Interviewer: The target is single-stranded DNA-binding protein from Nitrospira: MTYAHVELVGRVATTPVCAAVGARRVTNLRVAIDRPIQATRPGHTPPLFLSVCIWDHALDHQLPSLTKGQTVKVTGRLDTRTSAHTGLTYTHVVTDHIELMPPEVHRRAA

The starting nanobody, numbered sequentially, is: QVQLQESGGGLVQAGGSLRLSCAASGNISSIDVMGWYRQAPGKERELVASIAINGRTLYADSVKGRFTISRDNAKNTVYLQMNSLKPEDTAVYYCAAMVPLGPYFDVRNPRFYNYWGQGTQVTVSS

The two are predicted to dock like this:
């Protein structure tokens, strides 16, 4: 068996949408991940955006509440599916684990 | 950002016809599904018809054979042709657009739709 496992840290880039699909609920969001830049040539490098889904997130009290702008760590599998509704192919992460990362804290001189 | 503008609602006698229009503007290239929902007083908003960018349609059982959804890609406009109207079709009709964030969504669940029009009243008198 082959597979693609993903671990990522990024910002929640869209307001998460949590709603029923059949008998289950899915939470869909996009995560923005900064791309590497050369240290000596800073410039505009657009983030990598990945679609992320979390099955039954709203039903698991141990999972964090998610809002746009939060930094998250996501582990899961990379998958590609073609929608029968649209004929479009979606590459996305199916979440196994998600957690909030602490915000960056700037230390101040006294 | 997407703006949706409905038109074509009004008062009609039972057995009559109306054609609703929904013009989409703004960042429309990302819209994969458009649909019509309706809400009668005291009832939940329900799907009437949807149309995907590949042309695939879905209709509520209560309107099959009477209503037709179509899309004019050149005008970025979706139409709902409503024939053989009944008093139970009386509702506010809303145009909605979906920008799916991935492959898992349900066109019958309004929470997956990102953009909504203001609504247009359709009243069918007996």
């Amino acid at each position: 068996m082959t597979y693609a496992h993903v671990e990522l840290v990024g910002r929640v880039a869209t307001t998460p949408v949590c709603a029923a699909v059949g008998a289950r609920r899915v939470t869909n969001l996009r995560v923005a991940i900064d791309r590497p830049i050369q240290a000596t040539r800073p410039g505009h490098t657009p983030p990598l955006f990945l679609s992320v889904c979390i099955w039954d997130h709203a039903l698991d009290h141990q999972l964090p509440s998610l809002t746009k702008g939060q930094t998250v760590k996501v582990t899961g599998r990379l998958d590609t599916r073609t929608s029968a509704h649209t004929g479009l192919t979606y590459t996305h992460v199916v979440t196994d684990h998600i957690e909030l990362m602490p915000p960056e804290v700037h230390r101040r001189a006294a | 950002q997407v703006q949706l503008q409905e038109s074509g609602g009004g008062l009609v006698q039972a057995g009559g016809s109306l054609r609703l229009s929904c013009a989409a503007s703004g960042n429309i290239s990302s819209i994969d599904v458009m649909g019509w929902y309706r809400q009668a007083p005291g009832k939940e908003r329900e799907l009437v018809a949807s149309i995907a960018i590949n042309g695939r349609t879905l209709y509520a059982d209560s309107v099959k054979g009477r209503f037709t959804i179509s899309r004019d890609n050149a005008k970025n406009t979706v139409y709902l042709q409503m024939n053989s109207l009944k008093p139970e079709d009386t509702a506010v009709y809303y145009c909605a657009a979906m920008v799916p964030l991935g492959p898992y969504f349900d066109v019958r669940n309004p929470r997956f739709y990102n953009y909504w029009g203001q609504g247009t009243q359709v009243t069918v008198s007996s």

Designer: Every structure and binding outcome here is predicted rather than measured.

Interviewer: The first trial gives the binder serine in place of Leu58, which has no steady target contact, and isoleucine in place of Val107, which rests on target His85. What is the expected outcome?

Designer: Binding is likely comparable, so the start remains the working design. Ser58 makes no steady contact either, and Ile107 still meets His85, apparently gaining little from its extra carbon.

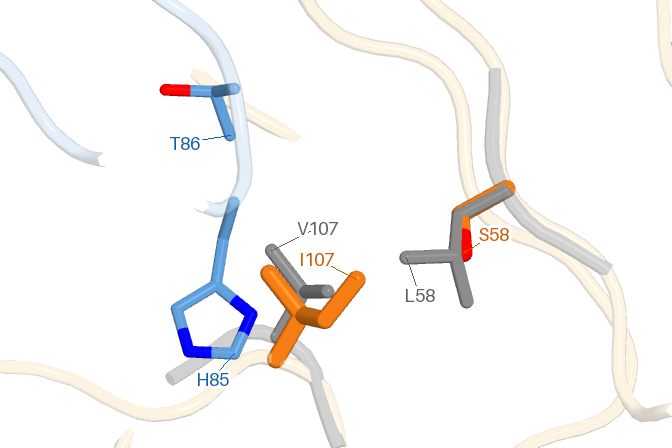
Isoleucine at 107 and serine at 58, with target His85 and Thr86; old side chains are gray, new ones orange and target residues blue. The close-ups each come from a single predicted structure, whose polar contacts are dashed; the description keeps to bonds found in a majority of the models.

Interviewer: Next come isoleucine in place of Val33, which grazes target Thr86, and lysine in place of Pro103, which sits against target Arg81, Tyr90 and His92. What happens to affinity?

Designer: Predicted affinity falls sharply, and no reliable complex emerges. Lysine may be repelled by Arg81 or loosen the CDR3 loop, though either change could contribute.

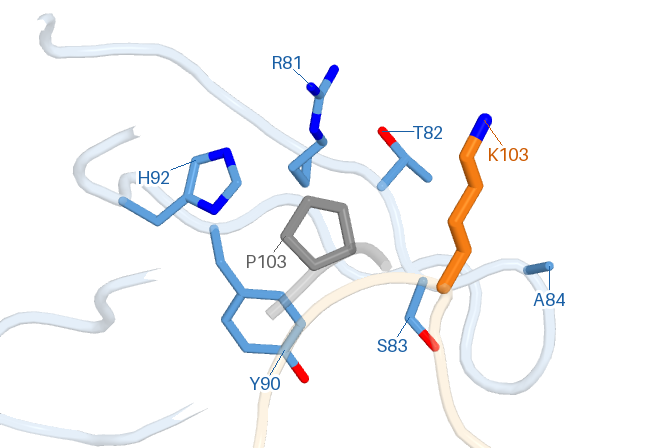
Lysine at 103, with target Arg81, Tyr90 and His92.

Interviewer: Can I safely order threonine in place of Ile53, which touches target Leu88, with tyrosine in place of Phe112, which covers target Val17, Ala19, Ala20, Val21 and Val26?

Designer: Yes, predicted binding holds steady, though neither change is kept. Thr53 only brushes Leu88, and Tyr112 retains just Val17 and Ala19. New contacts elsewhere, such as binder Asn54 against Leu88, may compensate.

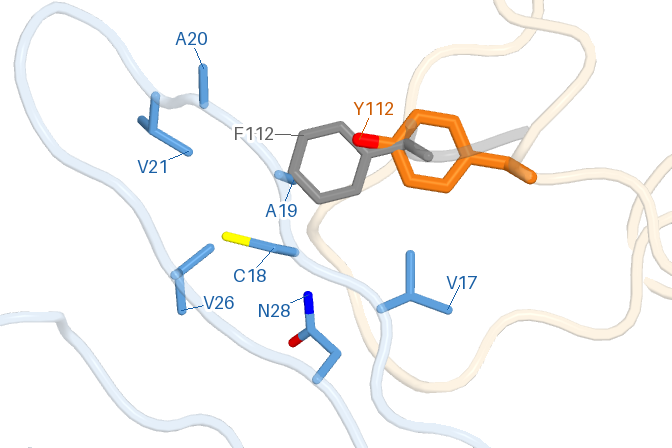
Tyrosine at 112, with target Val17, Ala19 and Val21.

Interviewer: Take lysine in place of Arg56, which hydrogen-bonds to the target's Ala84 backbone, and proline in place of Val107, beside target His85. What is expected?

Designer: Binding likely improves, and both enter the working design. Lys56 bonds to the His85 backbone and lies against His85 and Thr86. Pro107 keeps the His85 contact and may stiffen CDR3. Either could explain the gain.

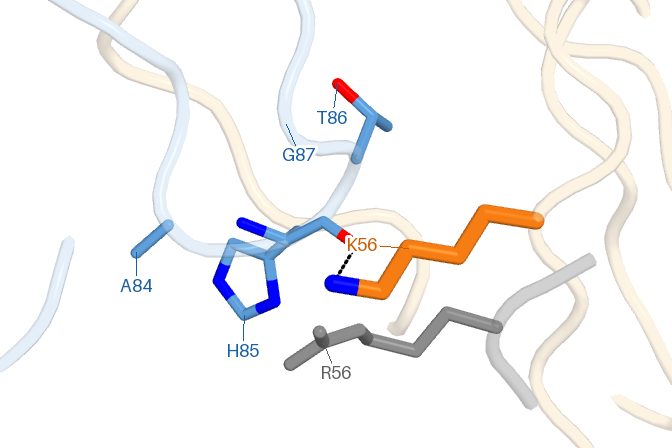
Lysine at 56, with target Ala84, His85 and Thr86.

Interviewer: Asp32, in CDR1, touches target Leu88 and hydrogen-bonds to target Tyr90. How does affinity respond to valine in place of Asp32, with tyrosine in place of Phe112 on the target's Val17 patch?

Designer: It is predicted to drop steeply, with no trustworthy placement of the binder. Valine cannot make that bond, and tyrosine brings a hydroxyl to a nonpolar patch. But Tyr112 was tolerated earlier, so the cause is unclear.

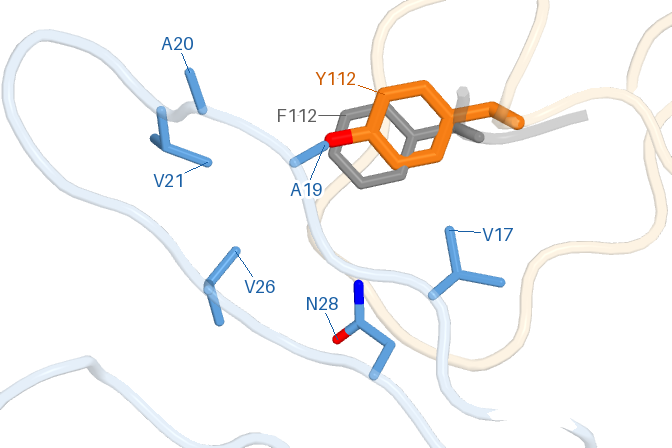
Tyrosine at 112, with target Val17, Val21 and Val26.

Interviewer: Can I order serine in place of Gly102, which grazes target Ser51 and Tyr90, and tyrosine in place of Phe105, which meets target Ser83, Thr86 and Tyr90?

Designer: No, binding likely drops. Both new residues turn to target Asn28, with Ser102 hydrogen-bonding to it, while binder Tyr104 loses its backbone bond there. The loop seems to settle into a poorer arrangement.

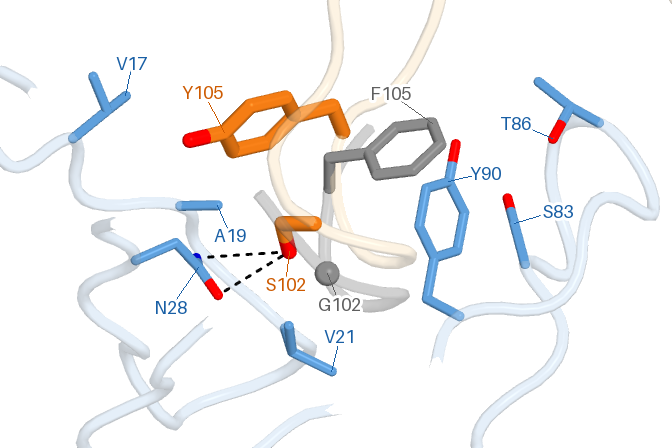
Tyrosine at 105 and serine at 102, with target Val17, Asn28 and Tyr90.

Interviewer: Leu101 lies against target Thr14, Asn28 and Leu29, and its backbone bonds to target Ser51. What is the outlook for glutamine in place of Leu101, plus tyrosine in place of Asp106, beside target His85?

Designer: Binding is likely impaired. Tyr106 adds a bond to the target's Ala20 backbone, but Gln101 only skims its neighbors and loses the Ser51 bond. A polar side chain may seat poorly there.

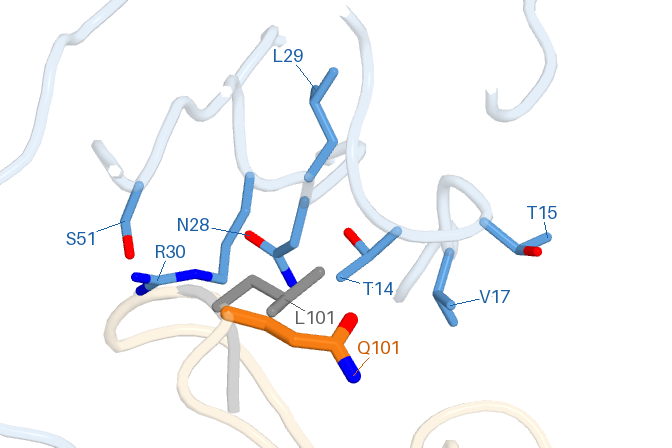
Glutamine at 101, with target Asn28, Leu29 and Ser51.

Interviewer: Asp106 and Pro107 both touch target His85. What do glycine in place of Asp106 and phenylalanine in place of Pro107 do?

Designer: They greatly lower predicted affinity. Phe107 still reaches His85, but Gly106 has no steady contact, and binder Pro103 and Tyr104 lose target Tyr90 and His92, respectively. Adding glycine while removing proline probably slackens the loop.

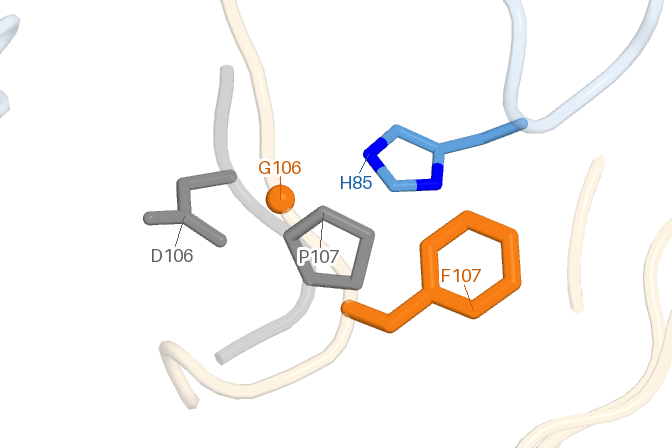
Phenylalanine at 107 and glycine at 106, with target His85.

Interviewer: Is it safe to order phenylalanine in place of Asp32, at target Leu88 and Tyr90, with methionine in place of Gly102, near target Ser51?

Designer: No, weaker binding is expected. Phe32 keeps Leu88 without the Tyr90 bond. Met102 reaches target Val17 and Asn28 while binder Leu101 loses Asn28, which suggests crowding.

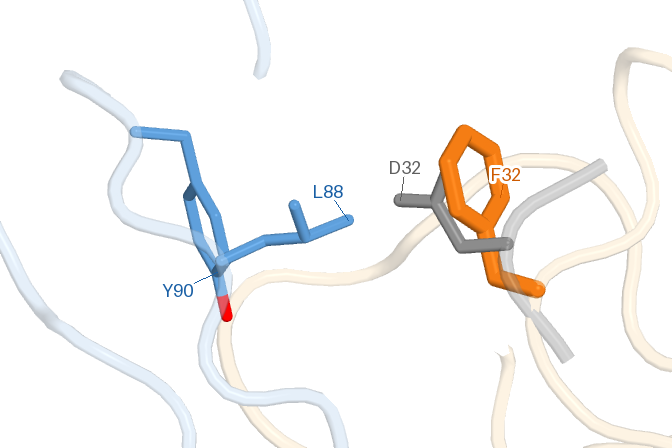
Phenylalanine at 32, with target Leu88 and Tyr90.

Interviewer: Consider phenylalanine in place of the lightly touching Gly102, and glutamate in place of Pro103, against target Arg81, Tyr90 and His92. What is expected?

Designer: Binding is likely severely impaired, with no credible complex. Both charges at 103 have now fared badly, so losing proline's shape may matter more than charge, although the bulk at 102 could also be responsible.

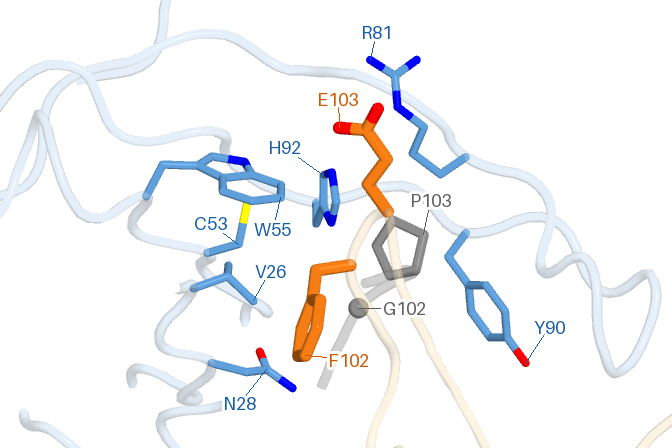
Glutamate at 103 and phenylalanine at 102, with target Asn28, Arg81 and Tyr90.

Interviewer: What happens with phenylalanine in place of Leu101, at target Asn28 and Ser51, and leucine in place of Arg111, which touches target Ala19 and bonds to the Cys18 backbone?

Designer: Predicted affinity falls. Phe101 merely brushes Ser51, perhaps because its ring fits poorly. Leu111 moves to target Val17, and both old hydrogen bonds disappear.

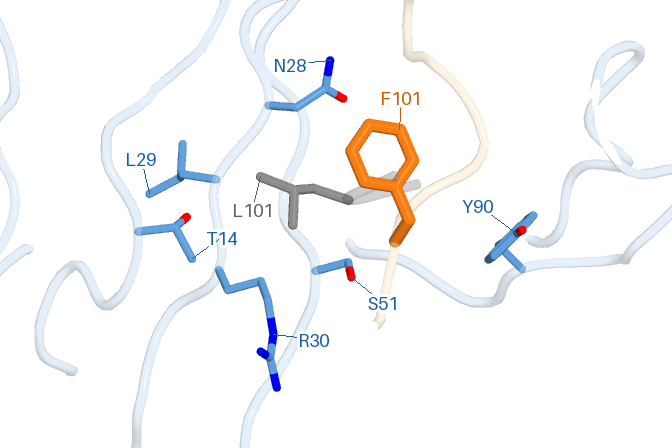
Phenylalanine at 101, with target Asn28, Leu29 and Ser51.

Interviewer: Asn54, in CDR2, touches target Leu88 and bonds to the Thr86 backbone. Can I order aspartate in place of Asn54, with serine in place of Gly102, near target Tyr90?

Designer: No, binding likely drops a great deal, and no dependable pose appears. Aspartate lacks asparagine's hydrogen-bond donor, which may matter against backbone. Ser102 also featured in an earlier loss.

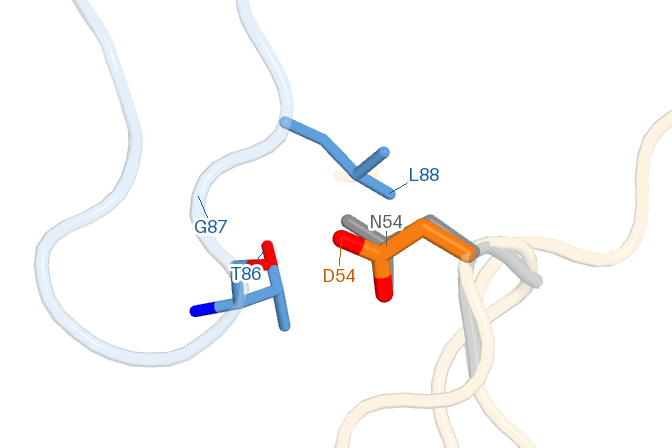
Aspartate at 54, overlaid on the earlier pose, with target Thr86, Gly87 and Leu88.

Interviewer: What is the forecast for isoleucine in place of Asn54, at target Thr86, and leucine in place of Pro107, at target His85?

Designer: Binding is likely weaker. Ile54 touches target Thr86 and Gly87 but forms no hydrogen bond. Leu107 keeps His85, while binder Tyr104 slips off target Cys53 and His92, possibly reflecting a looser loop.

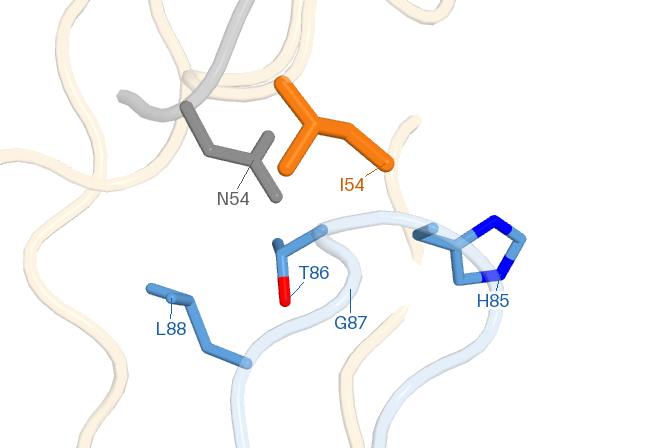
Isoleucine at 54, with target Thr86, Gly87 and Leu88.

Interviewer: How does affinity change with tryptophan in place of Pro100, against target Tyr90, and valine in place of Leu101, against target Thr14, Asn28 and Leu29?

Designer: It is predicted to decline. Trp100 meets target Arg30 instead. Val101 hardly reaches Asn28 and loses the bond to target Ser51, so it may be too short.

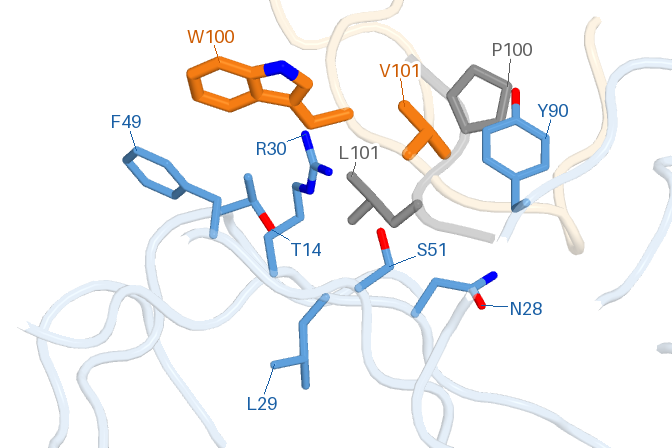
Valine at 101 and tryptophan at 100, with target Asn28, Arg30 and Tyr90.

Interviewer: Can I order aspartate in place of Pro103, beside target Arg81, and phenylalanine in place of Asp106, beside target His85?

Designer: No, much weaker binding is expected, with no convincing complex. A nearby arginine apparently cannot make up for losing proline, though the change at 106 clouds that reading.

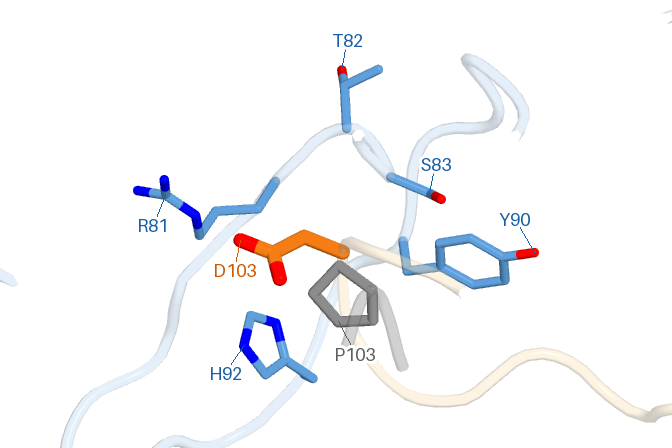
Aspartate at 103, overlaid on the earlier pose, with target Arg81, Tyr90 and His92.

Interviewer: Now take valine in place of Asp32 and proline in place of Ile53. Both old residues touch target Leu88, and Asp32 bonds to target Tyr90. What is expected?

Designer: Binding likely improves, and both join the working design. Val32 rests on target Thr86 and Leu88, and Pro53 on Thr86. Compact nonpolar groups may suit this loop even without the Tyr90 bond. Val32 fared badly alongside Tyr112, so context seems to matter.

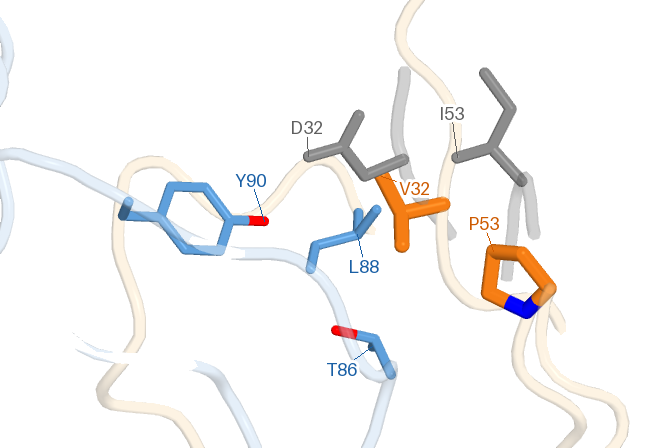
Valine at 32 and proline at 53, with target Thr86, Leu88 and Tyr90.

Interviewer: What about asparagine in place of Gly102, which grazes target Tyr90, and aspartate in place of Pro103, against target Arg81, Tyr90 and His92?

Designer: Predicted affinity plunges, and the binder finds no reliable position. The glycine-proline pair may form a turn that other residues struggle to reproduce.

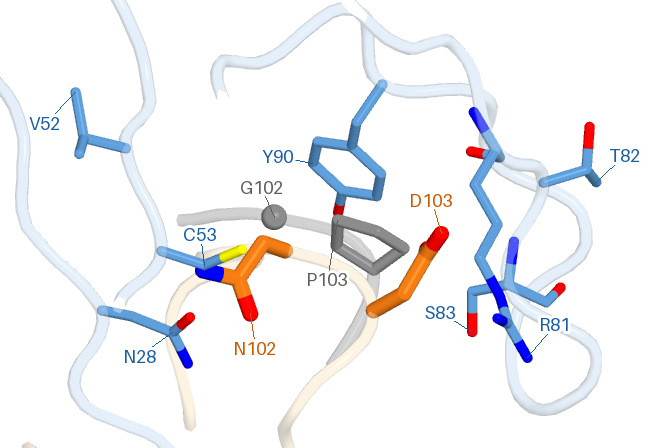
Aspartate at 103 and asparagine at 102, overlaid on the earlier pose, with target Asn28, Arg81 and Tyr90.

Interviewer: Can I order isoleucine in place of Leu101, at target Thr14, Asn28 and Leu29, and phenylalanine in place of Tyr104, among target Val26, Cys53, Trp55, Arg81 and His92?

Designer: Yes, binding is expected to improve, and the working design takes both. Ile101 trades Thr14 for target Arg30 and retains its backbone bond to target Ser51. Phe104 keeps all of tyrosine's contacts, so the hydroxyl looks dispensable in this largely nonpolar pocket. The credit cannot be divided.

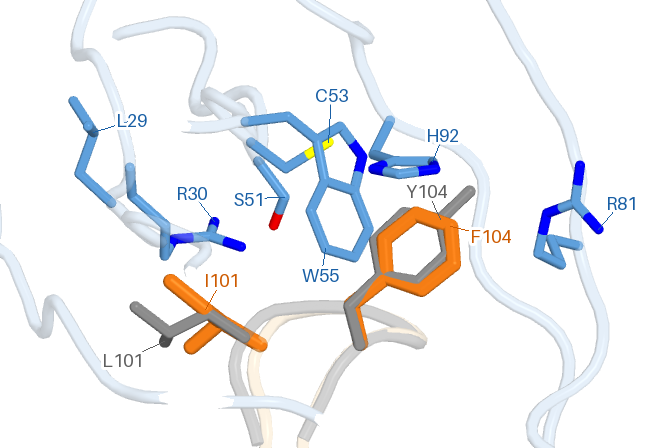
Phenylalanine at 104 and isoleucine at 101, with target Arg30, Ser51 and Trp55.

Interviewer: Val32 and Ala52 both touch target Thr86, and Val32 also meets Leu88. What is expected of leucine in place of Val32 and proline in place of Ala52?

Designer: Binding is likely much poorer. Both lose Thr86, and binder Asn54 and Lys56 lose their bonds to the target backbone. Consecutive prolines may distort CDR2, or leucine may be too bulky.

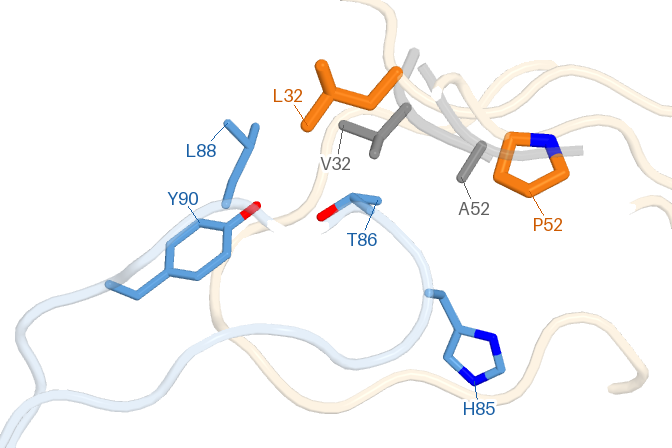
Leucine at 32 and proline at 52, with target His85, Thr86 and Leu88.

Interviewer: Which design is best overall?

Designer: The one carrying Val32, Pro53, Lys56, Ile101, Phe104 and Pro107, predicted to bind far better than the start: QVQLQESGGGLVQAGGSLRLSCAASGNISSIVVMGWYRQAPGKERELVASIAPNGKTLYADSVKGRFTISRDNAKNTVYLQMNSLKPEDTAVYYCAAMVPIGPFFDPRNPRFYNYWGQGTQVTVSS

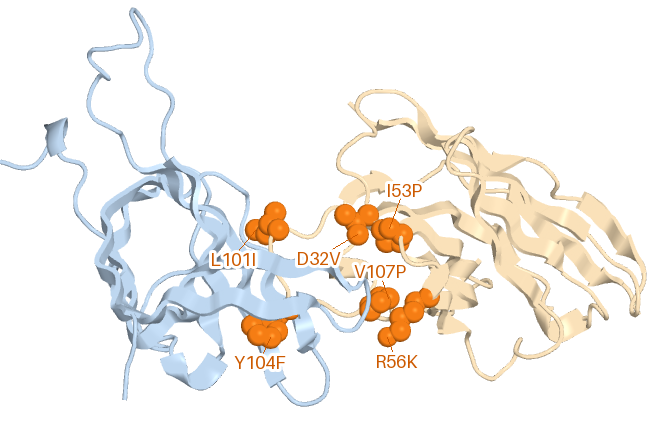
The final complex, with the target pale blue, the binder pale orange and changed side chains as orange spheres.

Interviewer: What does this target want from a binder?

Designer: The predictions favor a CDR3 that lies closely along the target's strands. That means a leucine-sized aliphatic residue at 101, then Gly102 and Pro103, then an aromatic ring at 104 beside target Trp55, with backbone bonds to target Ser51 and Asn28. Binder Phe112 covers the nonpolar patch around target Val17.

Around the target loop from Ala84 to Thr86, they favor compact residues at binder positions 32, 52 and 53, hydrogen-bond donors at 54 and 56, and Phe105 and Pro107 against target His85.

They disfavor a charge at 103, any side chain at 102, a polar, aromatic or shorter residue at 101, and losing Asn54. Because the changes all come in pairs, each single-position preference remains an inference.